The target is an anti-sigma factor antagonist from Bacillota.

Target sequence: MKITYIKKDKQLIFEIEEDIDECCVQKIRRRIDNEIQRYMPKEVIFDFSNVSFMDSAGIGLIIGRYKLINMIGGELKIANVNTQIQKIFEMSGLLRLIPVEQKNKKEVQYD

Starting nanobody, numbered sequentially rather than by an antibody scheme: QWQLVESGGGLVQAGGSLRLSCTASGRTYSVILAGWYRQTAGNEREWVAFIMPTGRIRYADSVKGRFTISRDNAKNTVYLQMNSLKPEDTAVYYCARLASRPGSLDLIDYWGQGTPVTVSS

Structure prediction before any mutation:
Amino acid sequence: MKITYIKKDKQLIFEIEEDIDECCVQKIRRRIDNEIQRYMPKEVIFDFSNVSFMDSAGIGLIIGRYKLINMIGGELKIANVNTQIQKIFEMSGLLRLIPVEQKNKKEVQYD
Amino acid sequence: QWQLVESGGGLVQAGGSLRLSCTASGRTYSVILAGWYRQTAGNEREWVAFIMPTGRIRYADSVKGRFTISRDNAKNTVYLQMNSLKPEDTAVYYCARLASRPGSLDLIDYWGQGTPVTVSS
């Protein structure tokens, strides 16, 4: 999982680099919470560019982090989901709460 | 069921102090974030101060240097010491907690009923 903080925009980006199941969630949850609490960001992006599959553990992770981010006055966005994950979000009702960006976005890429 | 009870609000003159308390009763879960919000008439609720399990503390700019958040884990209580109060601090103050249930990655937000604070000139 790659983590990028853009101080100027108070934007925190989590690039998830593997499929999201219960094992993955157990590995990354505390790090995600720690970085959110550390930076107190105005915007958090979960980037799913490299995620092919997600189960109900992933839904729980997202819902919990949505609540955490909103309580600190921030906003959660999800980026670059594939068709299968889009359907999972639709069936779970998450899309009514969390904006999903589906276009070709270039955040701070590297350098 | 888990409940939050605020106390310590009331009427105070400008420049004065109040100490708010928020005690959790009932079954407790792992707390991820505890803090205080306030709401003035006709406006949305805004956050004031947070304390995390790590001891990390954050304040809104409007209260920094005047308000202090603290906790007593033995009493399951979070405090907000409000010094140098101004009329613009007049609001209903809510305590809140975000907690984790065992075996769940979803979080549960809990809110107190609110305690009015009036700062007169």
């Amino acid at each position: 999982m790659k983590i990028t903080y853009i101080k100027k925009d108070k934007q925190l980006i989590f690039e998830i680099e593997e499929d999201i199941d219960e094992c993955c969630v157990q590995k990354i949850r505390r790090r995600i919470d720690n970085e959110i609490q550390r930076y107190m960001p105005k915007e958090v992006i979960f980037d799913f560019s490299n995620v092919s599959f997600m189960d109900s553990a992933g839904i729980g992770l997202i819902i919990g982090r949505y609540k955490l981010i909103n309580m600190i006055g921030g906003e959660l966005k999800i980026a670059n989901v594939n068709t299968q994950i889009q359907k999972i979000f639709e069936m779970s009702g998450l899309l009514r709460l969390i904006p999903v960006e589906q276009k070709n976005k270039k955040e701070v890429q590297y350098d | 069921q888990w409940q939050l009870v605020e106390s310590g609000g009331g009427l105070v003159q400008a420049g004065g102090s109040l100490r708010l308390s928020c005690t959790a009763s009932g079954r407790t879960y792992s707390v991820i974030l505890a803090g205080w919000y306030r709401q003035t008439a006709g406006n949305e609720r805004e956050w004031v101060a947070f304390i995390m399990p790590t001891g990390r503390i954050r304040y809104a700019d409007s209260v920094k240097g005047r308000f202090t958040i603290s906790r007593d884990n033995a009493k399951n209580t979070v405090y907000l010491q409000m010094n140098s109060l101004k009329p613009e601090d007049t609001a209903v103050y809510y305590c809140a907690r975000l907690a984790s249930r065992p075996g769940s990655l979803d979080l549960i937000d809990y809110w107190g009923q609110g305690t009015p604070v009036t700062v007169s000139s």

All structures and outcomes here are computed predictions of the interface, with no experiment behind them.

## Design 1: leucine 98 to tyrosine

The first swap is leucine 98 to tyrosine, in the binder's CDR3. In the starting design, our initial reference, this leucine rests against the target's Lys67, Leu68 and Met71. The calculation strongly disfavors the swap. It finds no reliable pose, so there are no new contacts to read, but a bulky phenol ring may not fit against this stretch of helix. Leu98 stays.

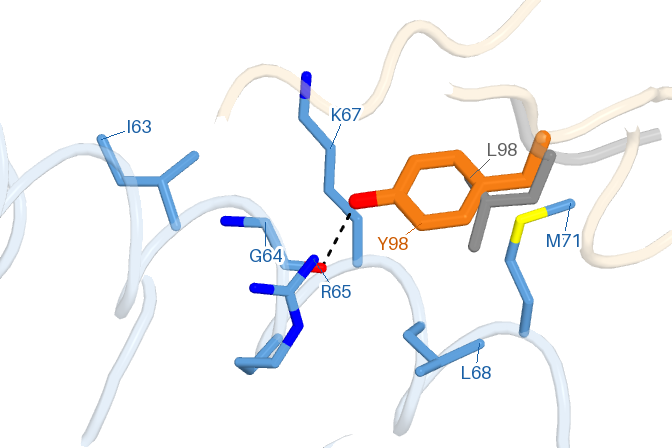
Leucine 98 (old side chain, gray) to tyrosine (new, orange), with target residues in blue, including Lys67, Leu68 and Met71. These views use one predicted model apiece and draw its polar contacts as dashes; the discussion ignores those that don't recur across predictions.

## Design 2: arginine 58 to glycine

In CDR2, changing arginine 58 to glycine removes a side chain that lies against the target's Met40. This design is favored and becomes the reference.

Gly58 makes no lasting contact, and the gains appear in the binder's framework. Tyr37 picks up a hydrogen bond to the backbone of target Asn70, while Trp47 bonds to the backbone of target Met71 and leans on the neighboring Ile72. Removing the arginine may let the nanobody settle a little differently against the end of that helix.

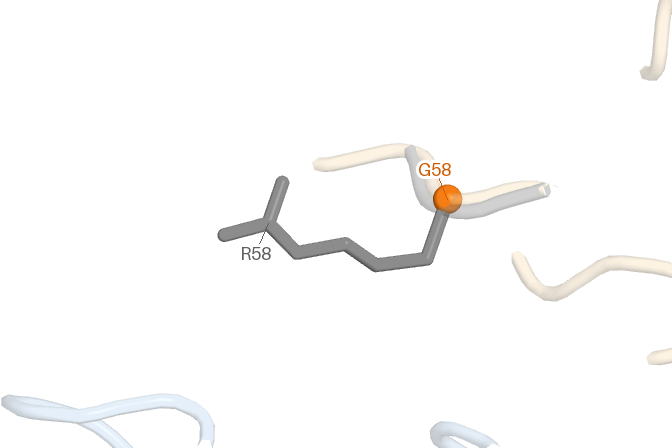
Arginine 58 to glycine, with the old binder superposed on the new pose and no target residue near enough to draw.

## Design 3: isoleucine 57 to threonine

Next door, the swap is isoleucine 57 to threonine, at a position with no consistent target contact. The calculation is essentially indifferent, and the reference keeps its isoleucine. Threonine does not engage the target either, and the binder's Trp111 loses its contact with target Met71 at no evident cost. Both side chains are beta-branched, which may make them interchangeable here.

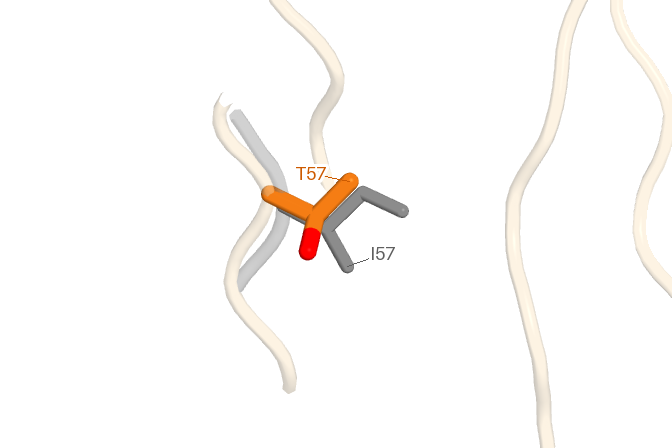
Isoleucine 57 to threonine, with no target residue close enough to show.

## Design 4: arginine 56 to leucine

This design changes arginine 56 to leucine in CDR2. The arginine hydrogen-bonds to the backbone of the target's Gln37 and lies along Met40. The swap is heavily disfavored and is dropped. No dependable pose emerges. Leucine could in principle cover a methionine, but its side chain cannot donate a hydrogen bond, which suggests that the arginine's polar tip matters.

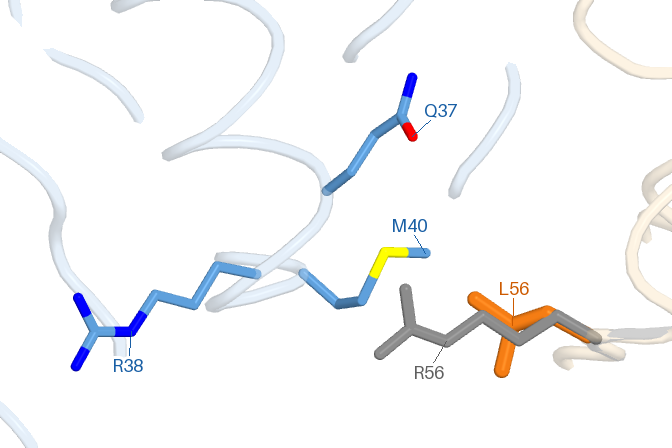
Arginine 56 to leucine, with the variant superposed on the earlier pose beside target Gln37, Arg38 and Met40.

## Design 5: leucine 98 to isoleucine

Swapping leucine 98 to isoleucine keeps the size and hydrophobicity of the side chain facing the target's Lys67, Leu68 and Met71. The calculation disfavors it by a wide margin and cannot place the binder with confidence. Isoleucine branches closer to the backbone, so the likely problem is shape, either in packing against the helix or in supporting the base of CDR3.

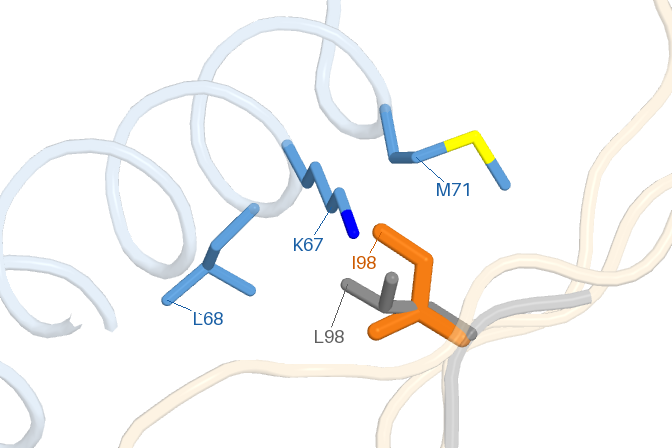
Leucine 98 to isoleucine, next to target Lys67, Leu68 and Met71.

## Design 6: aspartate 109 to alanine

In CDR3, aspartate 109 to alanine removes a carboxylate from a residue that touches the target's Lys67 and forms a salt bridge with it. The design is neither favored nor disfavored, so the reference stands.

Ala109 only grazes target Met71, and the hydrogen bonds from the binder's Tyr37 and Trp47 to the target backbone at Asn70 and Met71 disappear. The salt bridge seems to be worth little overall, as is common for charge pairs that compete with water.

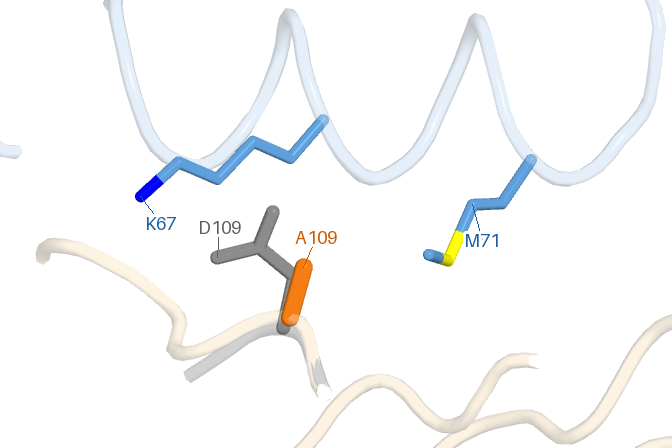
Aspartate 109 to alanine, with target Lys67 and Met71.

## Design 7: methionine 52 to isoleucine

Here the swap is methionine 52 to isoleucine, at a CDR2 position in light contact with the target's Met40 and Ile72. It is disfavored and is not carried forward.

Ile52 sits against Met40 but no longer reaches Ile72. The binder's Arg56 gains a hydrogen bond to the backbone of target Arg38, while Tyr37 and Trp47 lose the same bonds as in design 6. Since that loss was tolerated there, the better suspect is a shorter, branched side chain that fails to span the hydrophobic patch.

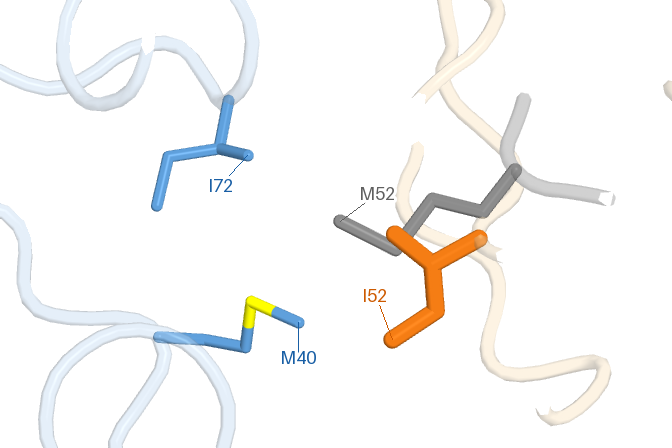
Methionine 52 to isoleucine, with target Met40 and Ile72.

## Design 8: leucine 98 to asparagine

Changing leucine 98 to asparagine presents an amide of roughly leucine's outline to the target's Lys67, Leu68 and Met71. The design is strongly disfavored, with no trustworthy pose. An amide here would probably have to shed water without finding hydrogen-bond partners. Together with the tyrosine and isoleucine results, this suggests that the site needs both leucine's shape and its nonpolar surface.

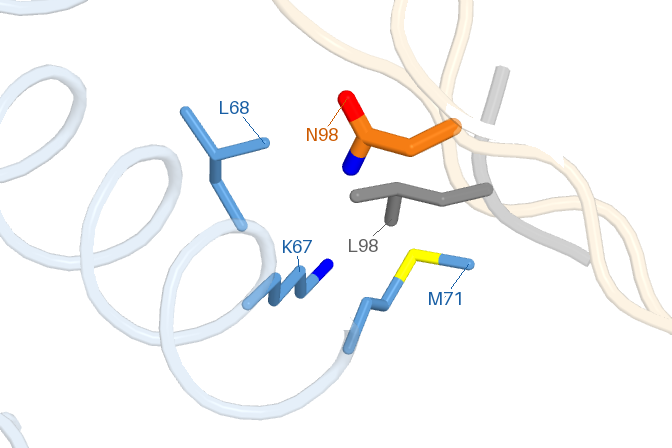
Leucine 98 to asparagine, beside target Lys67, Leu68 and Met71.

## Design 9: leucine 33 to tyrosine

In CDR1, leucine 33 to tyrosine enlarges a side chain that contacts the target's Met71. The calculation sharply disfavors the change, and Leu33 stays. The binding mode is too uncertain to interpret. Several binder residues already gather around Met71, so there may be no room for a rigid ring and its hydroxyl.

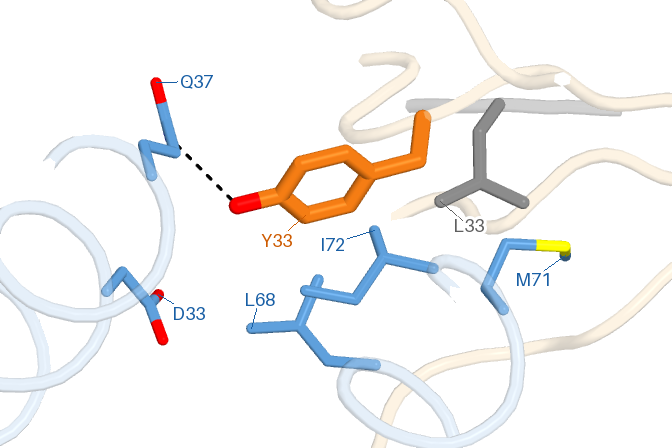
Leucine 33 to tyrosine, among target Asp33, Gln37, Leu68, Met71 and Ile72.

## Design 10: arginine 56 to aspartate

Swapping arginine 56 to aspartate reverses the charge of the residue that bonds to the backbone of target Gln37 and rests on Met40. This is strongly disfavored, and no convincing complex is predicted. Aspartate is much shorter and cannot donate to a backbone carbonyl, so, like leucine, it probably fails to replace the arginine's hydrogen bonding.

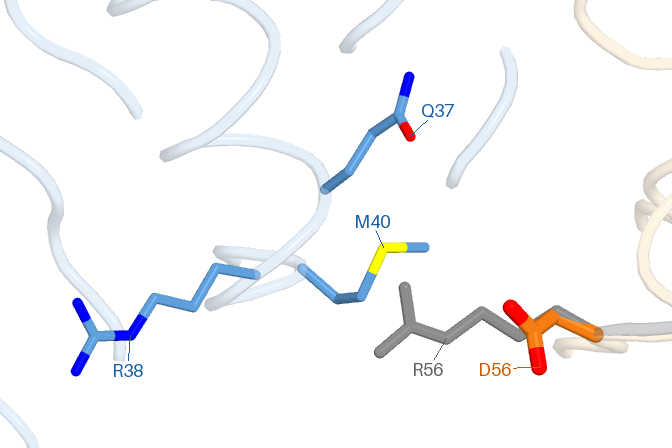
Arginine 56 to aspartate, with the variant overlaid on the earlier pose near target Gln37, Arg38 and Met40.

## Design 11: methionine 52 to phenylalanine

With methionine 52 to phenylalanine, an aromatic ring replaces the flexible chain that just brushes the target's Met40 and Ile72. The calculation favors it, and the reference now carries Phe52 along with Gly58.

The ring packs against target Gln37, Met40, Leu68 and Ile72. Nearby, the binder's Thr54 now touches and hydrogen-bonds to Gln37, and its Arg56 bonds to the backbone of target Arg38. In exchange, the binder loses the Trp47 hydrogen bond to Met71 and the Asp109 salt bridge to Lys67. The Arg38 bond also appeared with isoleucine, so fuller coverage of the hydrophobic patch is the likelier source of the gain.

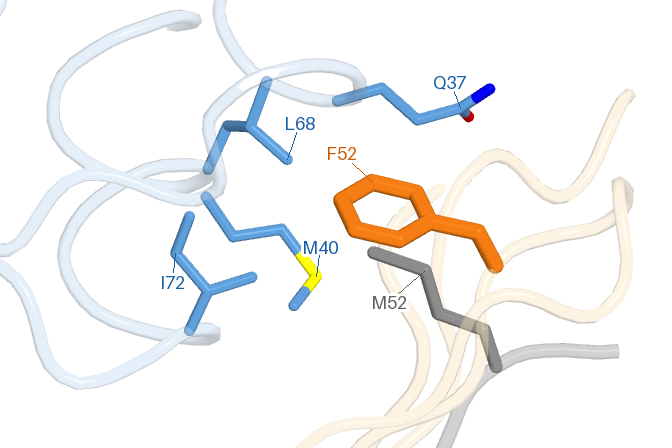
Methionine 52 to phenylalanine, with target Gln37, Met40, Leu68 and Ile72.

## Design 12: arginine 56 to glutamate

The swap is arginine 56 to glutamate. In this reference the arginine lies against the target's Gln37 and Met40 and hydrogen-bonds to the backbone of Arg38. The design is heavily disfavored, so Arg56 stays.

Glu56 still contacts Gln37 and Met40, and even hydrogen-bonds to Gln37. However, the bond to the Arg38 backbone is gone, and the binder's Thr54 no longer packs against Gln37. Carbonyls exposed at the end of a helix suit a positive donor, and a carboxylate is probably repelled there.

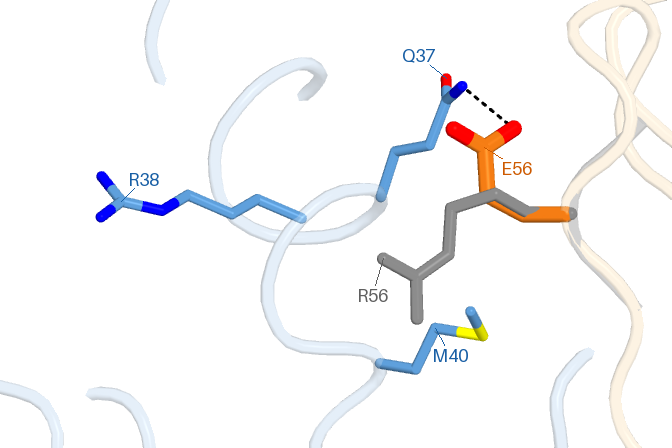
Arginine 56 to glutamate, facing target Gln37, Arg38 and Met40.

## Design 13: aspartate 109 to proline

This design takes aspartate 109 to proline. By now the aspartate makes only glancing contact with the target's Lys67. The swap is favored and joins the reference.

Pro109 merely skims target Lys67 and Met71, so the contacts do not explain the gain. Proline may steady CDR3 in a useful conformation. That would fit alanine's lack of effect, although alanine was tried in an earlier reference.

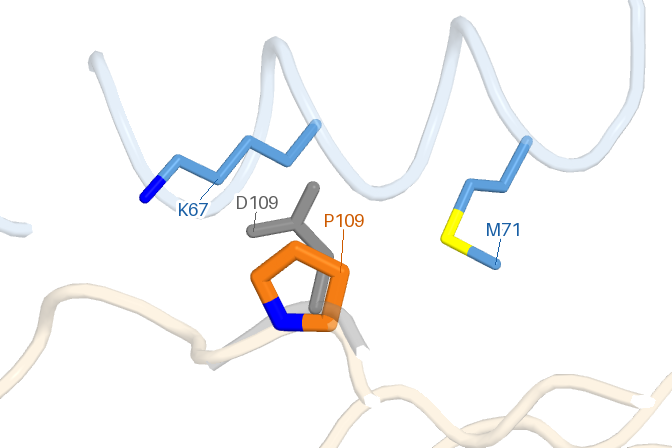
Aspartate 109 to proline, near target Lys67 and Met71.

## Design 14: arginine 56 to tryptophan

Changing arginine 56 to tryptophan replaces a side chain that now bonds to the target backbone at both Gln37 and Arg38 while covering Met40. The calculation strongly disfavors it and settles on no clear pose. The indole can donate a hydrogen bond, but it is rigid and uncharged. All the replacements tried here point to a need for arginine's combination of reach, positive charge and donor groups.

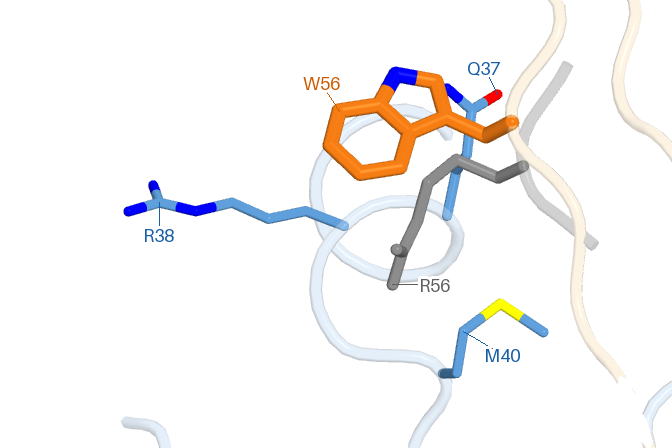
Arginine 56 to tryptophan, with target Gln37, Arg38 and Met40.

## Design 15: glycine 58 to arginine

Swapping glycine 58 to arginine restores the starting residue where the glycine has no stable target contact. The result is about level with the reference, which keeps Gly58.

Arg58 hydrogen-bonds to the target backbone at Gln37 and Arg38 and rests on Met40. Meanwhile, in CDR1, Ile32 loses touch with target Leu68, and Leu33 with Leu68 and Met71. The gains and losses may cancel. The advantage glycine showed in design 2 thus seems to depend on the surrounding sequence.

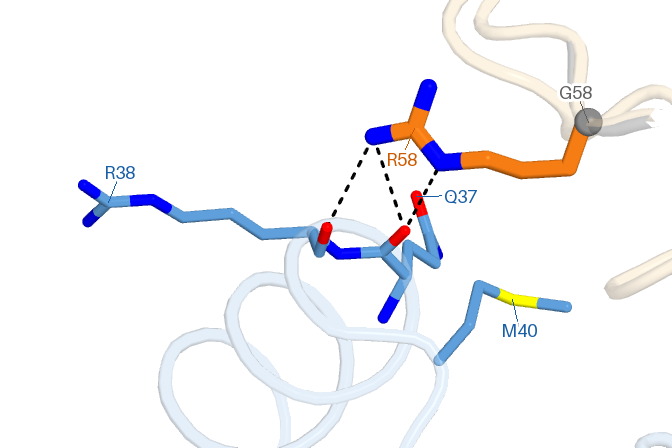
Glycine 58 to arginine, with the old binder superposed on the new pose beside target Gln37, Arg38 and Met40.

## Design 16: isoleucine 57 to aspartate

Isoleucine 57 to aspartate puts a charge on a residue that now just grazes the target's Met40. The design is disfavored by a large margin and is set aside.

Asp57 grazes Met40 too, and the only loss is between the binder's Ile32 and target Leu68, which hardly accounts for the result. Since threonine was tolerated earlier, beta-branching may help hold CDR2 in shape, or the negative charge may distract the adjacent Arg56.

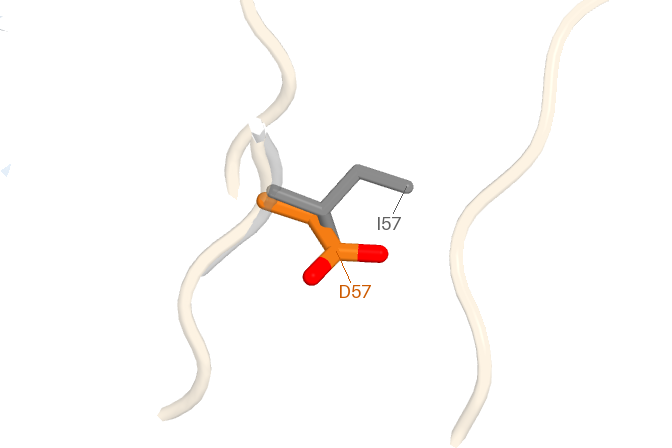
Isoleucine 57 to aspartate, with no target residue within drawing range.

## Design 17: threonine 54 to leucine

In CDR2, threonine 54 to leucine removes the hydroxyl from a residue that touches and hydrogen-bonds to the target's Gln37. The calculation shows no real preference, and Thr54 stays. Leu54 still lies against Gln37 and bonds to it through its own backbone, which may be why the hydroxyl is dispensable.

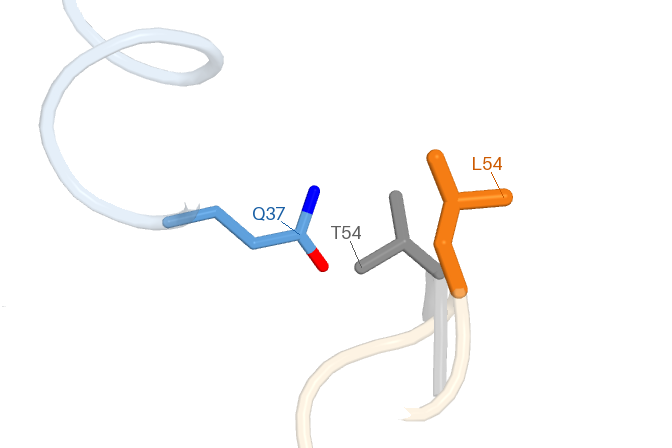
Threonine 54 to leucine, beside target Gln37.

## Design 18: aspartate 106 to asparagine

In CDR3, aspartate 106 to asparagine neutralizes a residue that forms a salt bridge with the target's Lys67. The design comes out about even, leaving the reference unchanged. Asn106 hydrogen-bonds to Lys67 and also contacts target Ile63, so a neutral polar partner appears sufficient for this lysine.

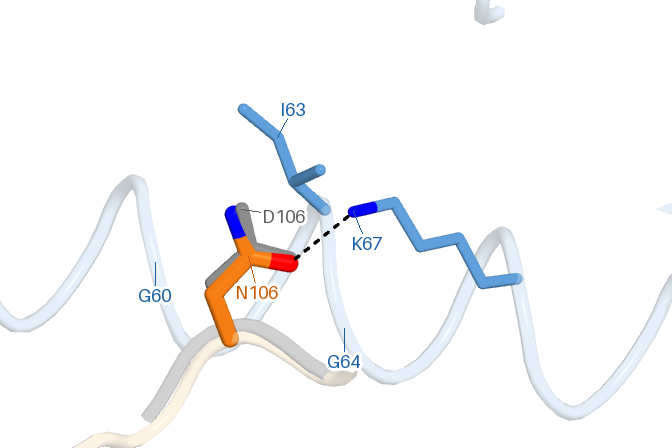
Aspartate 106 to asparagine, with target Gly60, Ile63, Gly64 and Lys67.

## The resulting nanobody

The best design overall is design 13, which combines arginine 58 to glycine, methionine 52 to phenylalanine and aspartate 109 to proline. The calculation strongly favors it over the start, although confidence in its predicted interface is only moderate.

Final sequence: QWQLVESGGGLVQAGGSLRLSCTASGRTYSVILAGWYRQTAGNEREWVAFIFPTGRIGYADSVKGRFTISRDNAKNTVYLQMNSLKPEDTAVYYCARLASRPGSLDLIPYWGQGTPVTVSS

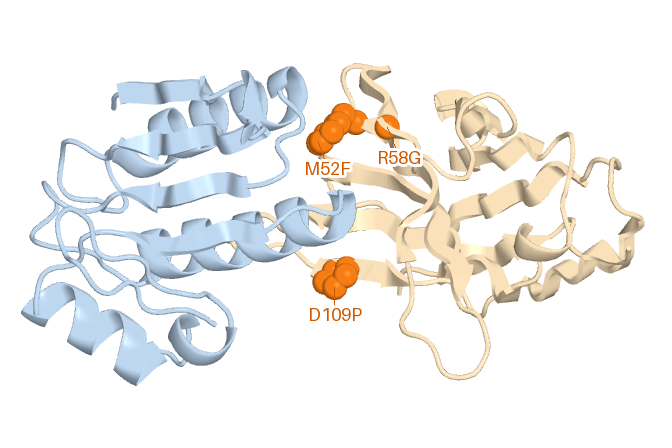
The whole final complex, with the target in pale blue, the binder in pale orange and the side chains that differ from the start as orange spheres.

## What this target wants from a binder

The predictions favor closely fitted hydrophobic cover over the target's Met40, Leu68, Met71 and Ile72. The binder supplies it with Leu33, Phe50, Phe52 and Leu98, flanked by the framework's Tyr37, Trp47 and Trp111. Position 52 does best with an aromatic ring that spans the patch, whereas positions 33 and 98 prefer leucine to everything tried. The binder's Leu105 and Leu107 extend the modelled interface along the target's helices and bond through their backbones to its Arg65 and Lys67, but no swap tests their importance.

Among the polar residues tested, the clearest preference is for arginine at binder position 56, a long, positive donor that reaches the target backbone at Gln37 and Arg38. The salt bridges to target Lys67 appear negotiable, since position 106 accepts an amide and position 109 is favored as proline. Position 54 takes threonine or leucine, and position 58 takes glycine or arginine once Phe52 and Pro109 are present.

The calculation argues against tyrosine at 33 or 98, isoleucine at 52 or 98, an amide at 98, aspartate at 57, and acidic or hydrophobic replacements for Arg56.